Barstar is a small bacterial protein that inhibits the ribonuclease barnase. The site considered here is formed mostly by helices, with neighbouring loops, and the binder is an antibody Fv.

Target sequence: MSATEAVVVMDGTRLVGHDKFHDSFAETFGFPDFYGRNMDAWIDCMSCLDDPDAGMSKLTIEPGKALTVRINNYLHFKDAAPQQWVDLMECAAFVNWRRTEKGRGAVLALAFYD

Starting design: VH: QVQLQESGAGLVKPSETLSLTCGVAGGSSRLYSLSWIRQPPGKGLEWIGEIDSSENTYYNPSLKSRVTISVDTSKSQFSLKLSSVTAADTAVYYCARKDVLSPERGALQYWGQGTLVTVSS VL: DIQMTQSPSILSASVGDRVTITCRASQSSVFPVAWYQQKPGKAPTLVIYDSTKLQSGVPSRFSGTESGTEFTLTISSLQPDDFATYYCQQSRLFPITFGQGTKLEIK

Here is the predicted structure of the unmutated complex.
């Protein structure tokens, strides 16, 4: 079964460490040059995935749809960077919570593959 | 519930290093940034810099060569060092906190009371 | 760097007046602005976040707007407790910048 068009695959081994984490997301999603390289900036960019006019990501999805970020080798990431793992989980949930609070649908899902 | 407290010497000689500590107590979230802001007497607010929960630092370009912000996570203590001070560095120094996972994101929700540092012989 | 320019620098008004303080960003802002109130000898306190949202515990006579590069703080019926200096702040781009302040004086 092939992945849907609303799936982005990332390598968990490339997420370990601050610079690699932000480089990987910024490259994969095409974050703007002013990206702040912290989880606050990450939340801002990922909250706008369904709004191409916001200029917060080159990779976008249709309004009302959600994007699945599939993380391969997730146990390596979780074991090597447990705090980054928790931060990713909490920030992804917060993106969806803020959107739901404003009457919009969830935009982001995480899937973990080993 | 979050409480911030600045501490350090109130008098610093010219050319020496200003050194302050901010203690952080309370709150349930670890995802926050700690900012240092100063205010010369009778003047406006100037952002010095901040440190995020990953210990990345960001500095005001006007001060970047003289400023270091750090954290001792075992004590929940943040430090500001400003080297080579002059009378122009006399100000009230505040630490302030912004939480990532809150409705008020991007805003400085919690402020210390501030501490006056005077640069004088 | 994004400059935040406040006007007026000093505003004198009477109790009951409607007052508006303006803050203009030097370039288009994608992200919201915060407003702070500072009383003499005290630390600033957050009044408005997200350009328009009222912080918990702040009286409903305070409100904020945004339009393009222009942001406002309005007090609909000025009270004696509102005497203070007000600052706008942007935090989208480093360095974080504040407006130069507006001193609100009650006649």

Binder residues carry H: for the heavy chain or L: for the light chain, numbered sequentially along each chain. Residues without a prefix are the target's. The site mixes acidic residues (D40, D44, D87, E90), basic ones (R98, K102) and hydrophobic ones (F34, M39, I43, M56, F94).

All structures and binding outcomes here are predicted from models, not measured. Each trial edits the working design, the best so far, and is compared with it.

Q: For binding to barstar, is the L:V30H plus L:F94N variant an upgrade or a downgrade?

A: A predicted upgrade, and both edits are kept. L:V30 in CDR-L1 only grazes A54, and L:F94 in CDR-L3 brushes G36 and N38. Neither replacement makes a lasting contact, so the contacts do not explain the gain, and neither edit can be credited alone.

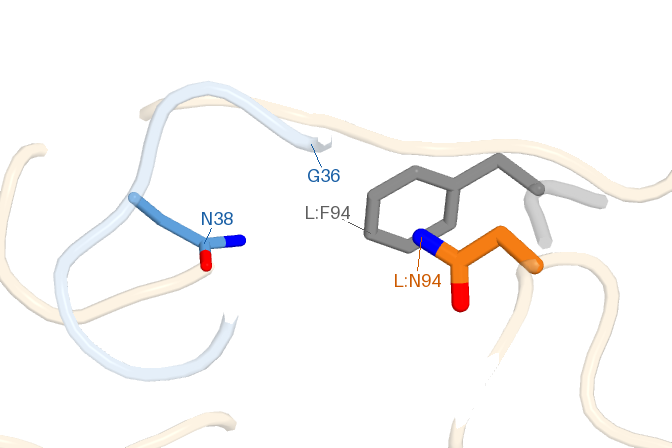
L:F94N near G36 and N38, with the old side chain in gray, the new one in orange and target residues in blue. Here and below, any dashes link polar atoms that lie close in one sampled model; some don't hold up in repeat predictions, and the text doesn't count them.

Q: If H:L31Q and L:D50W are made, does binding suffer?

A: Yes, predicted binding suffers badly, and the pair is dropped. H:L31 in CDR-H1 rests against M39 and D87; glutamine keeps the M39 contact and hydrogen-bonds to D87. In CDR-L2, L:D50 forms salt bridges with R98 and K102, whereas tryptophan merely lies against them. Losing that charge pairing is a plausible cause, though the edits are not separated.

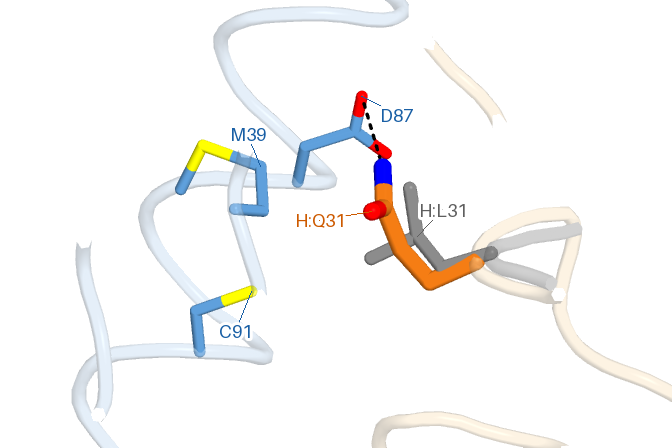
H:L31Q with M39, D87 and C91.

Q: What is the verdict on H:L31F with H:V100I: a help, a hindrance, or neither?

A: A large hindrance to predicted binding, so neither is kept. In the working design, H:L31 touches M39 and D87, and H:V100 in CDR-H3 touches D40. The variant cannot be placed reliably on the target, leaving its contacts unknown. Both side chains grow, so crowding is one possibility.

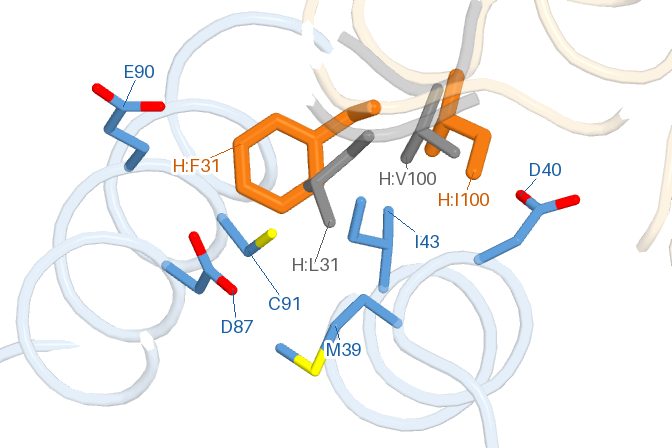
H:L31F and H:V100I with target residues including M39, D40 and D87.

Q: Do L:P32E and L:R92F render the binder less effective?

A: No, it is predicted to be more effective, and both edits join the working design. L:P32 in CDR-L1 has no stable contact, while glutamate forms a salt bridge with R98. In CDR-L3, L:R92 only skims D44 and M56, but phenylalanine packs against both. The added charge pair and fuller packing may each help, even though H:L101 loses contact with E90.

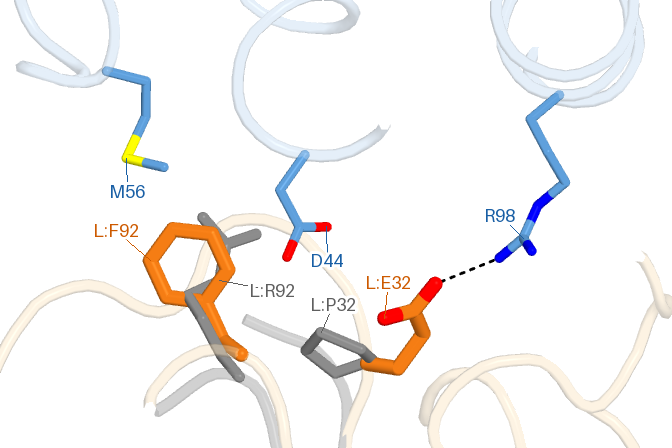
L:R92F and L:P32E with D44, M56 and R98.

Q: Does L:F31K improve binding?

A: No, it makes predicted binding far worse, and L:F31 stays. Neither side chain holds a steady target contact from this CDR-L1 position. Elsewhere, the salt bridges from L:D50 to R98 and from L:K53 to E101 disappear, and L:F92 leaves D44, although H:L101 regains E90. The effect seems indirect: phenylalanine may support the loop's shape, or the new positive charge may disturb nearby pairings.

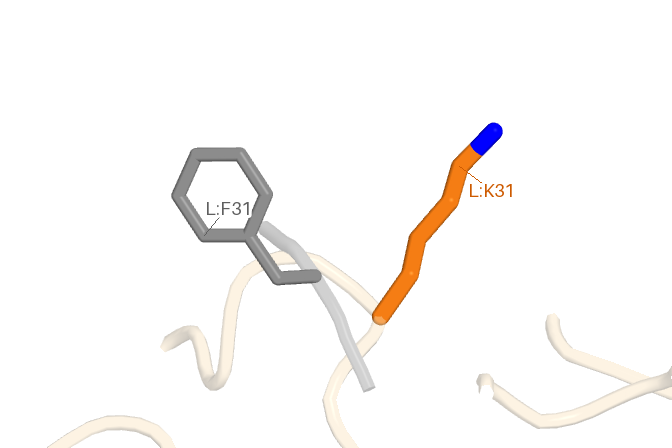
L:F31K, with the old binder laid onto the new pose and no target residue close enough to draw.

Q: Is the H:L101W variant an upgrade or a downgrade?

A: A steep predicted downgrade, and it is discarded. H:L101 in CDR-H3 lies against C91 and F94, a hydrophobic patch on a helix. With tryptophan, no dependable binding pose emerges. Its double ring may be too large for a space that suits leucine.

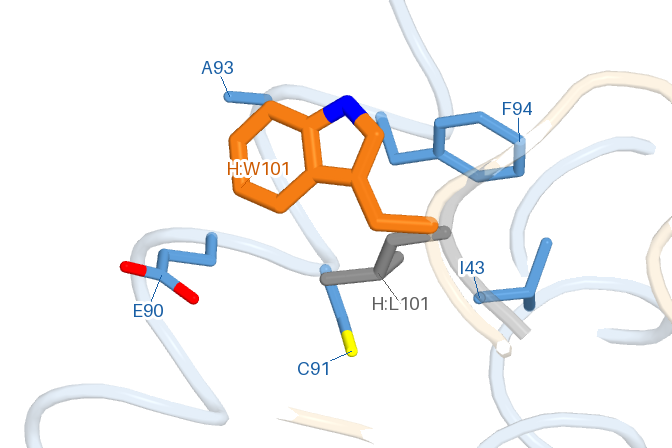
H:L101W with target residues including E90, C91 and F94.

Q: If H:R105F is made, does binding suffer?

A: No, predicted binding actually improves, and the edit is carried forward. H:R105 in CDR-H3 forms salt bridges with D40 and D44, hydrogen-bonds to the D40 backbone and touches I43 and F94, but it also sits near the positive R98. Phenylalanine packs against all of these residues.

Covering I43 and F94 without repelling R98 apparently outweighs the lost polar bonds. Elsewhere, H:L101 regains E90, while H:Y58 loses hydrogen bonds to N38 and the G36 backbone, and L:K53 loses its bridge to E101.

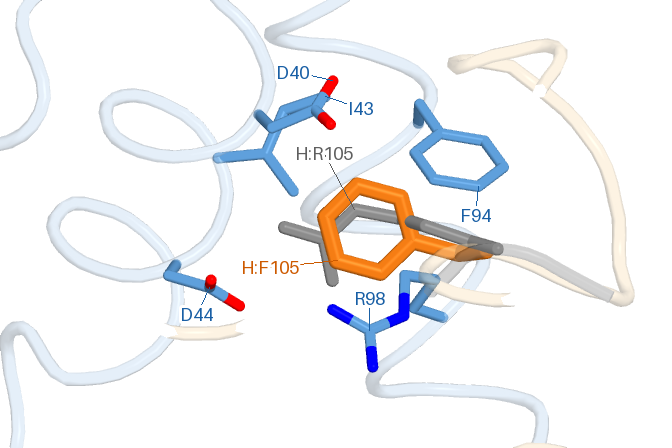
H:R105F with D40, I43, D44, F94 and R98.

Q: Is H:L31F with H:L101G a help, a hindrance, or neither?

A: A severe predicted hindrance, so both leucines stay. H:L31 contacts M39 and D87, and H:L101 contacts E90, C91 and F94; the variant has no trustworthy pose to compare. Glycine removes a packing side chain and loosens the backbone, while phenylalanine adds bulk. Either could be responsible.

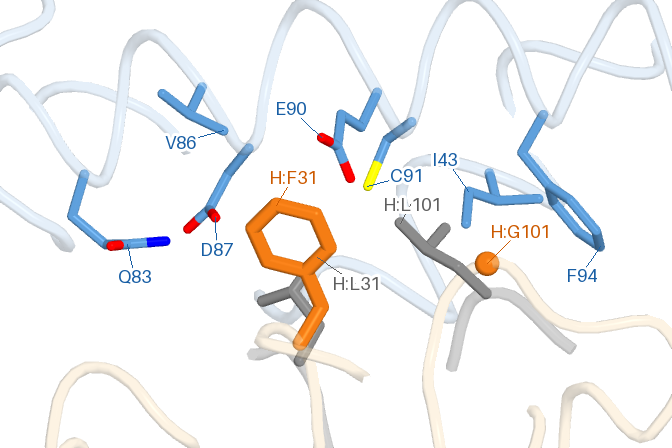
H:L31F and H:L101G with target residues including D87, E90, C91 and F94.

Q: Do H:N56Y and H:K98R make the binder less effective?

A: No, it is predicted to be about equally effective, and the working design is unchanged. Tyrosine in CDR-H2 lies against H18 as asparagine does, and arginine in CDR-H3 preserves lysine's salt bridge with D40. H:Y58 gains a hydrogen bond to H18, and L:F92 reaches A41 and C45, without evident net benefit.

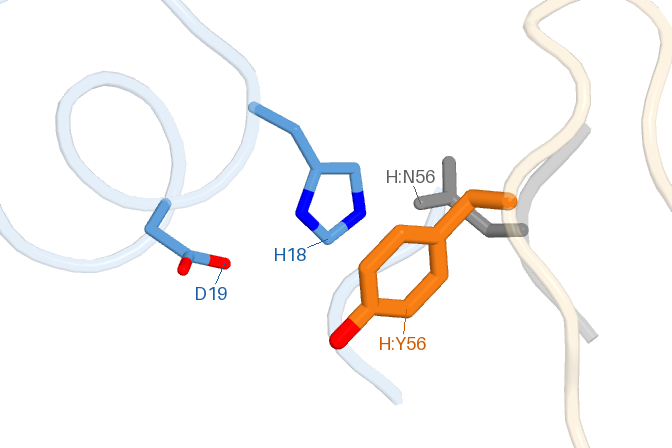
H:N56Y with H18 and D19.

Q: Does H:S33Y with L:L93G improve binding?

A: No, the prediction is roughly neutral, and neither is adopted. H:S33 in CDR-H1 has no lasting contact, whereas tyrosine meets N38 and hydrogen-bonds to the M39 backbone. L:L93 in CDR-L3 packs against F34, but glycine only brushes F34 and G36.

Elsewhere, H:Y58 trades its hydrogen bond from the R37 backbone to H18, H:K98 takes over packing against D40 from H:V100, L:I2 reaches F34, and L:E32 loses its bridge to R98. Gains and losses may cancel.

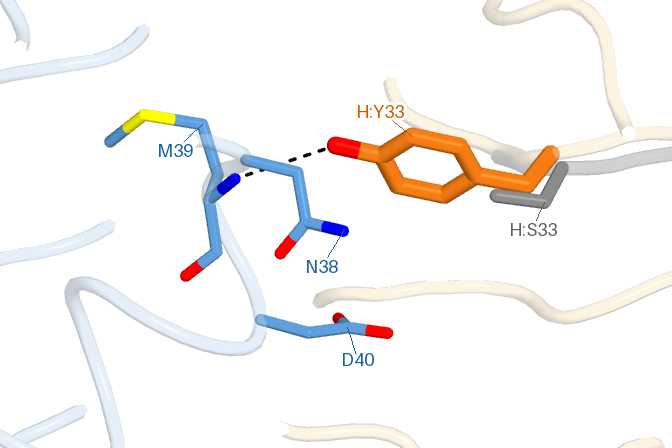
H:S33Y with N38, M39 and D40.

Q: Is the H:R30I plus H:F105I variant an upgrade or a downgrade?

A: A large predicted downgrade, and it is set aside. H:R30 in CDR-H1 touches V86 and forms salt bridges with D87 and E90; uncharged isoleucine scarcely reaches Q83 and E90. H:I105 keeps D40 and I43 but loses the ring's contacts with D44, F94 and R98. Both lost charge pairing and reduced coverage could contribute.

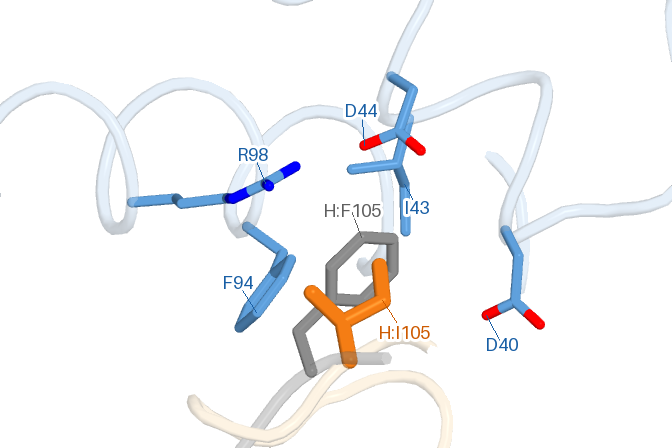
H:F105I with D40, I43, D44, F94 and R98.

Q: If H:N56Y and H:L108F are made, does binding suffer?

A: No, it is expected to hold about steady, and the working design stands. Tyrosine again keeps the H18 contact, and neither H:L108 nor H:F108 in CDR-H3 steadily touches the target. The H:K98 salt bridge and H:V100 packing at D40 are lost, as is a contact between L:H30 and A54, suggesting these are dispensable or compensated here.

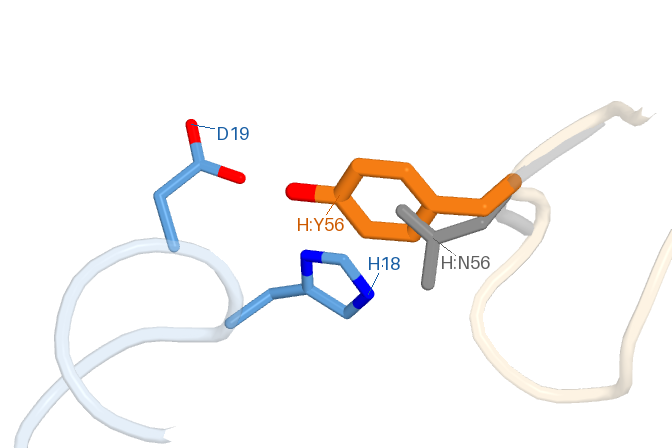
H:N56Y beside H18 and D19.

Q: What is the verdict on H:Y58T with H:V100I: a help, a hindrance, or neither?

A: A predicted hindrance, and the edits are dropped. H:Y58 in CDR-H2 hydrogen-bonds to the R37 backbone and rests against N38, and the shorter threonine maintains neither contact. H:I100 touches D40 as valine does, and L:H30 gains C48. The lost tyrosine contacts offer an explanation, but H:V100I appears only in unfavourable pairs and may share the blame.

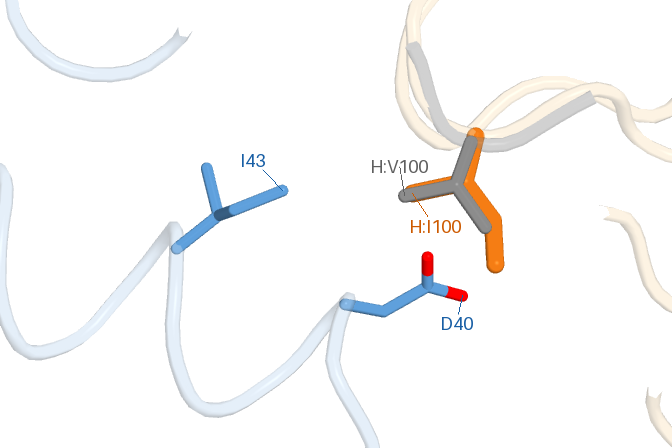
H:V100I with D40 and I43.

Q: Do H:N56T and H:L101Y render the binder less effective?

A: Yes, it is predicted to be far less effective, so neither is kept. H:N56 contacts H18, and H:L101 contacts E90, C91 and F94, but the variant's placement is too uncertain to read. The resemblance to H:L101W suggests that a large ring fits poorly here, though H:N56T is not tested alone.

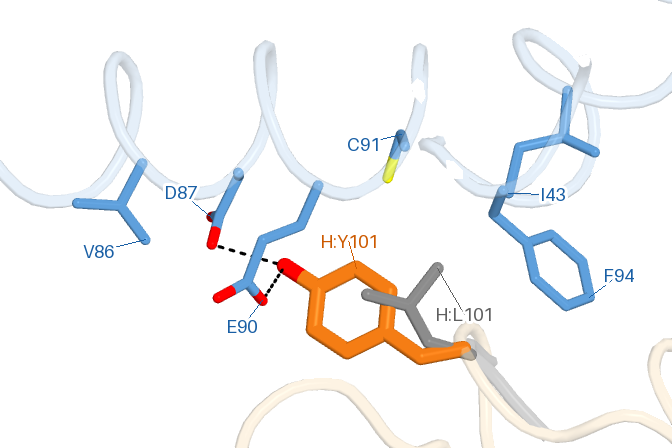
H:L101Y with target residues including E90, C91 and F94.

The best design overall carries H:R105F, L:V30H, L:P32E, L:R92F and L:F94N. It is predicted to bind far better than the starting design, and its interface is modelled with confidence.

Final design: VH: QVQLQESGAGLVKPSETLSLTCGVAGGSSRLYSLSWIRQPPGKGLEWIGEIDSSENTYYNPSLKSRVTISVDTSKSQFSLKLSSVTAADTAVYYCARKDVLSPEFGALQYWGQGTLVTVSS VL: DIQMTQSPSILSASVGDRVTITCRASQSSHFEVAWYQQKPGKAPTLVIYDSTKLQSGVPSRFSGTESGTEFTLTISSLQPDDFATYYCQQSFLNPITFGQGTKLEIK

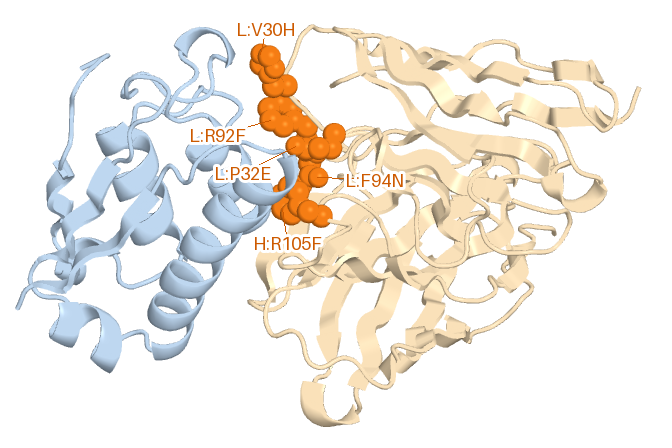
The final complex, with barstar in pale blue, the binder in pale orange and side chains that differ from the start as orange spheres.

For this target, the predictions favor a hydrophobic centre flanked by complementary charges. In the centre, phenylalanine at H:105 covers I43 and F94 and is preferred to arginine, while leucine at H:101 fits against C91 and F94. Around them, on evidence from paired edits, they favor a positive H:R30 facing D87 and E90, and acidic L:E32 and L:D50 facing R98 and K102. Leucine at H:31 against M39, an aromatic L:F92 against M56 and a hydrogen-bonding H:Y58 at the R37 backbone extend the interface, while H:56 and H:98 tolerate some change.

The predictions argue against large rings at H:101 and against lysine in place of L:F31, despite that residue's lack of steady contact. Less certainly, they disfavor glycine at H:101, phenylalanine at H:31, isoleucine at H:100 or H:105, and removing the charge at H:30 or L:50.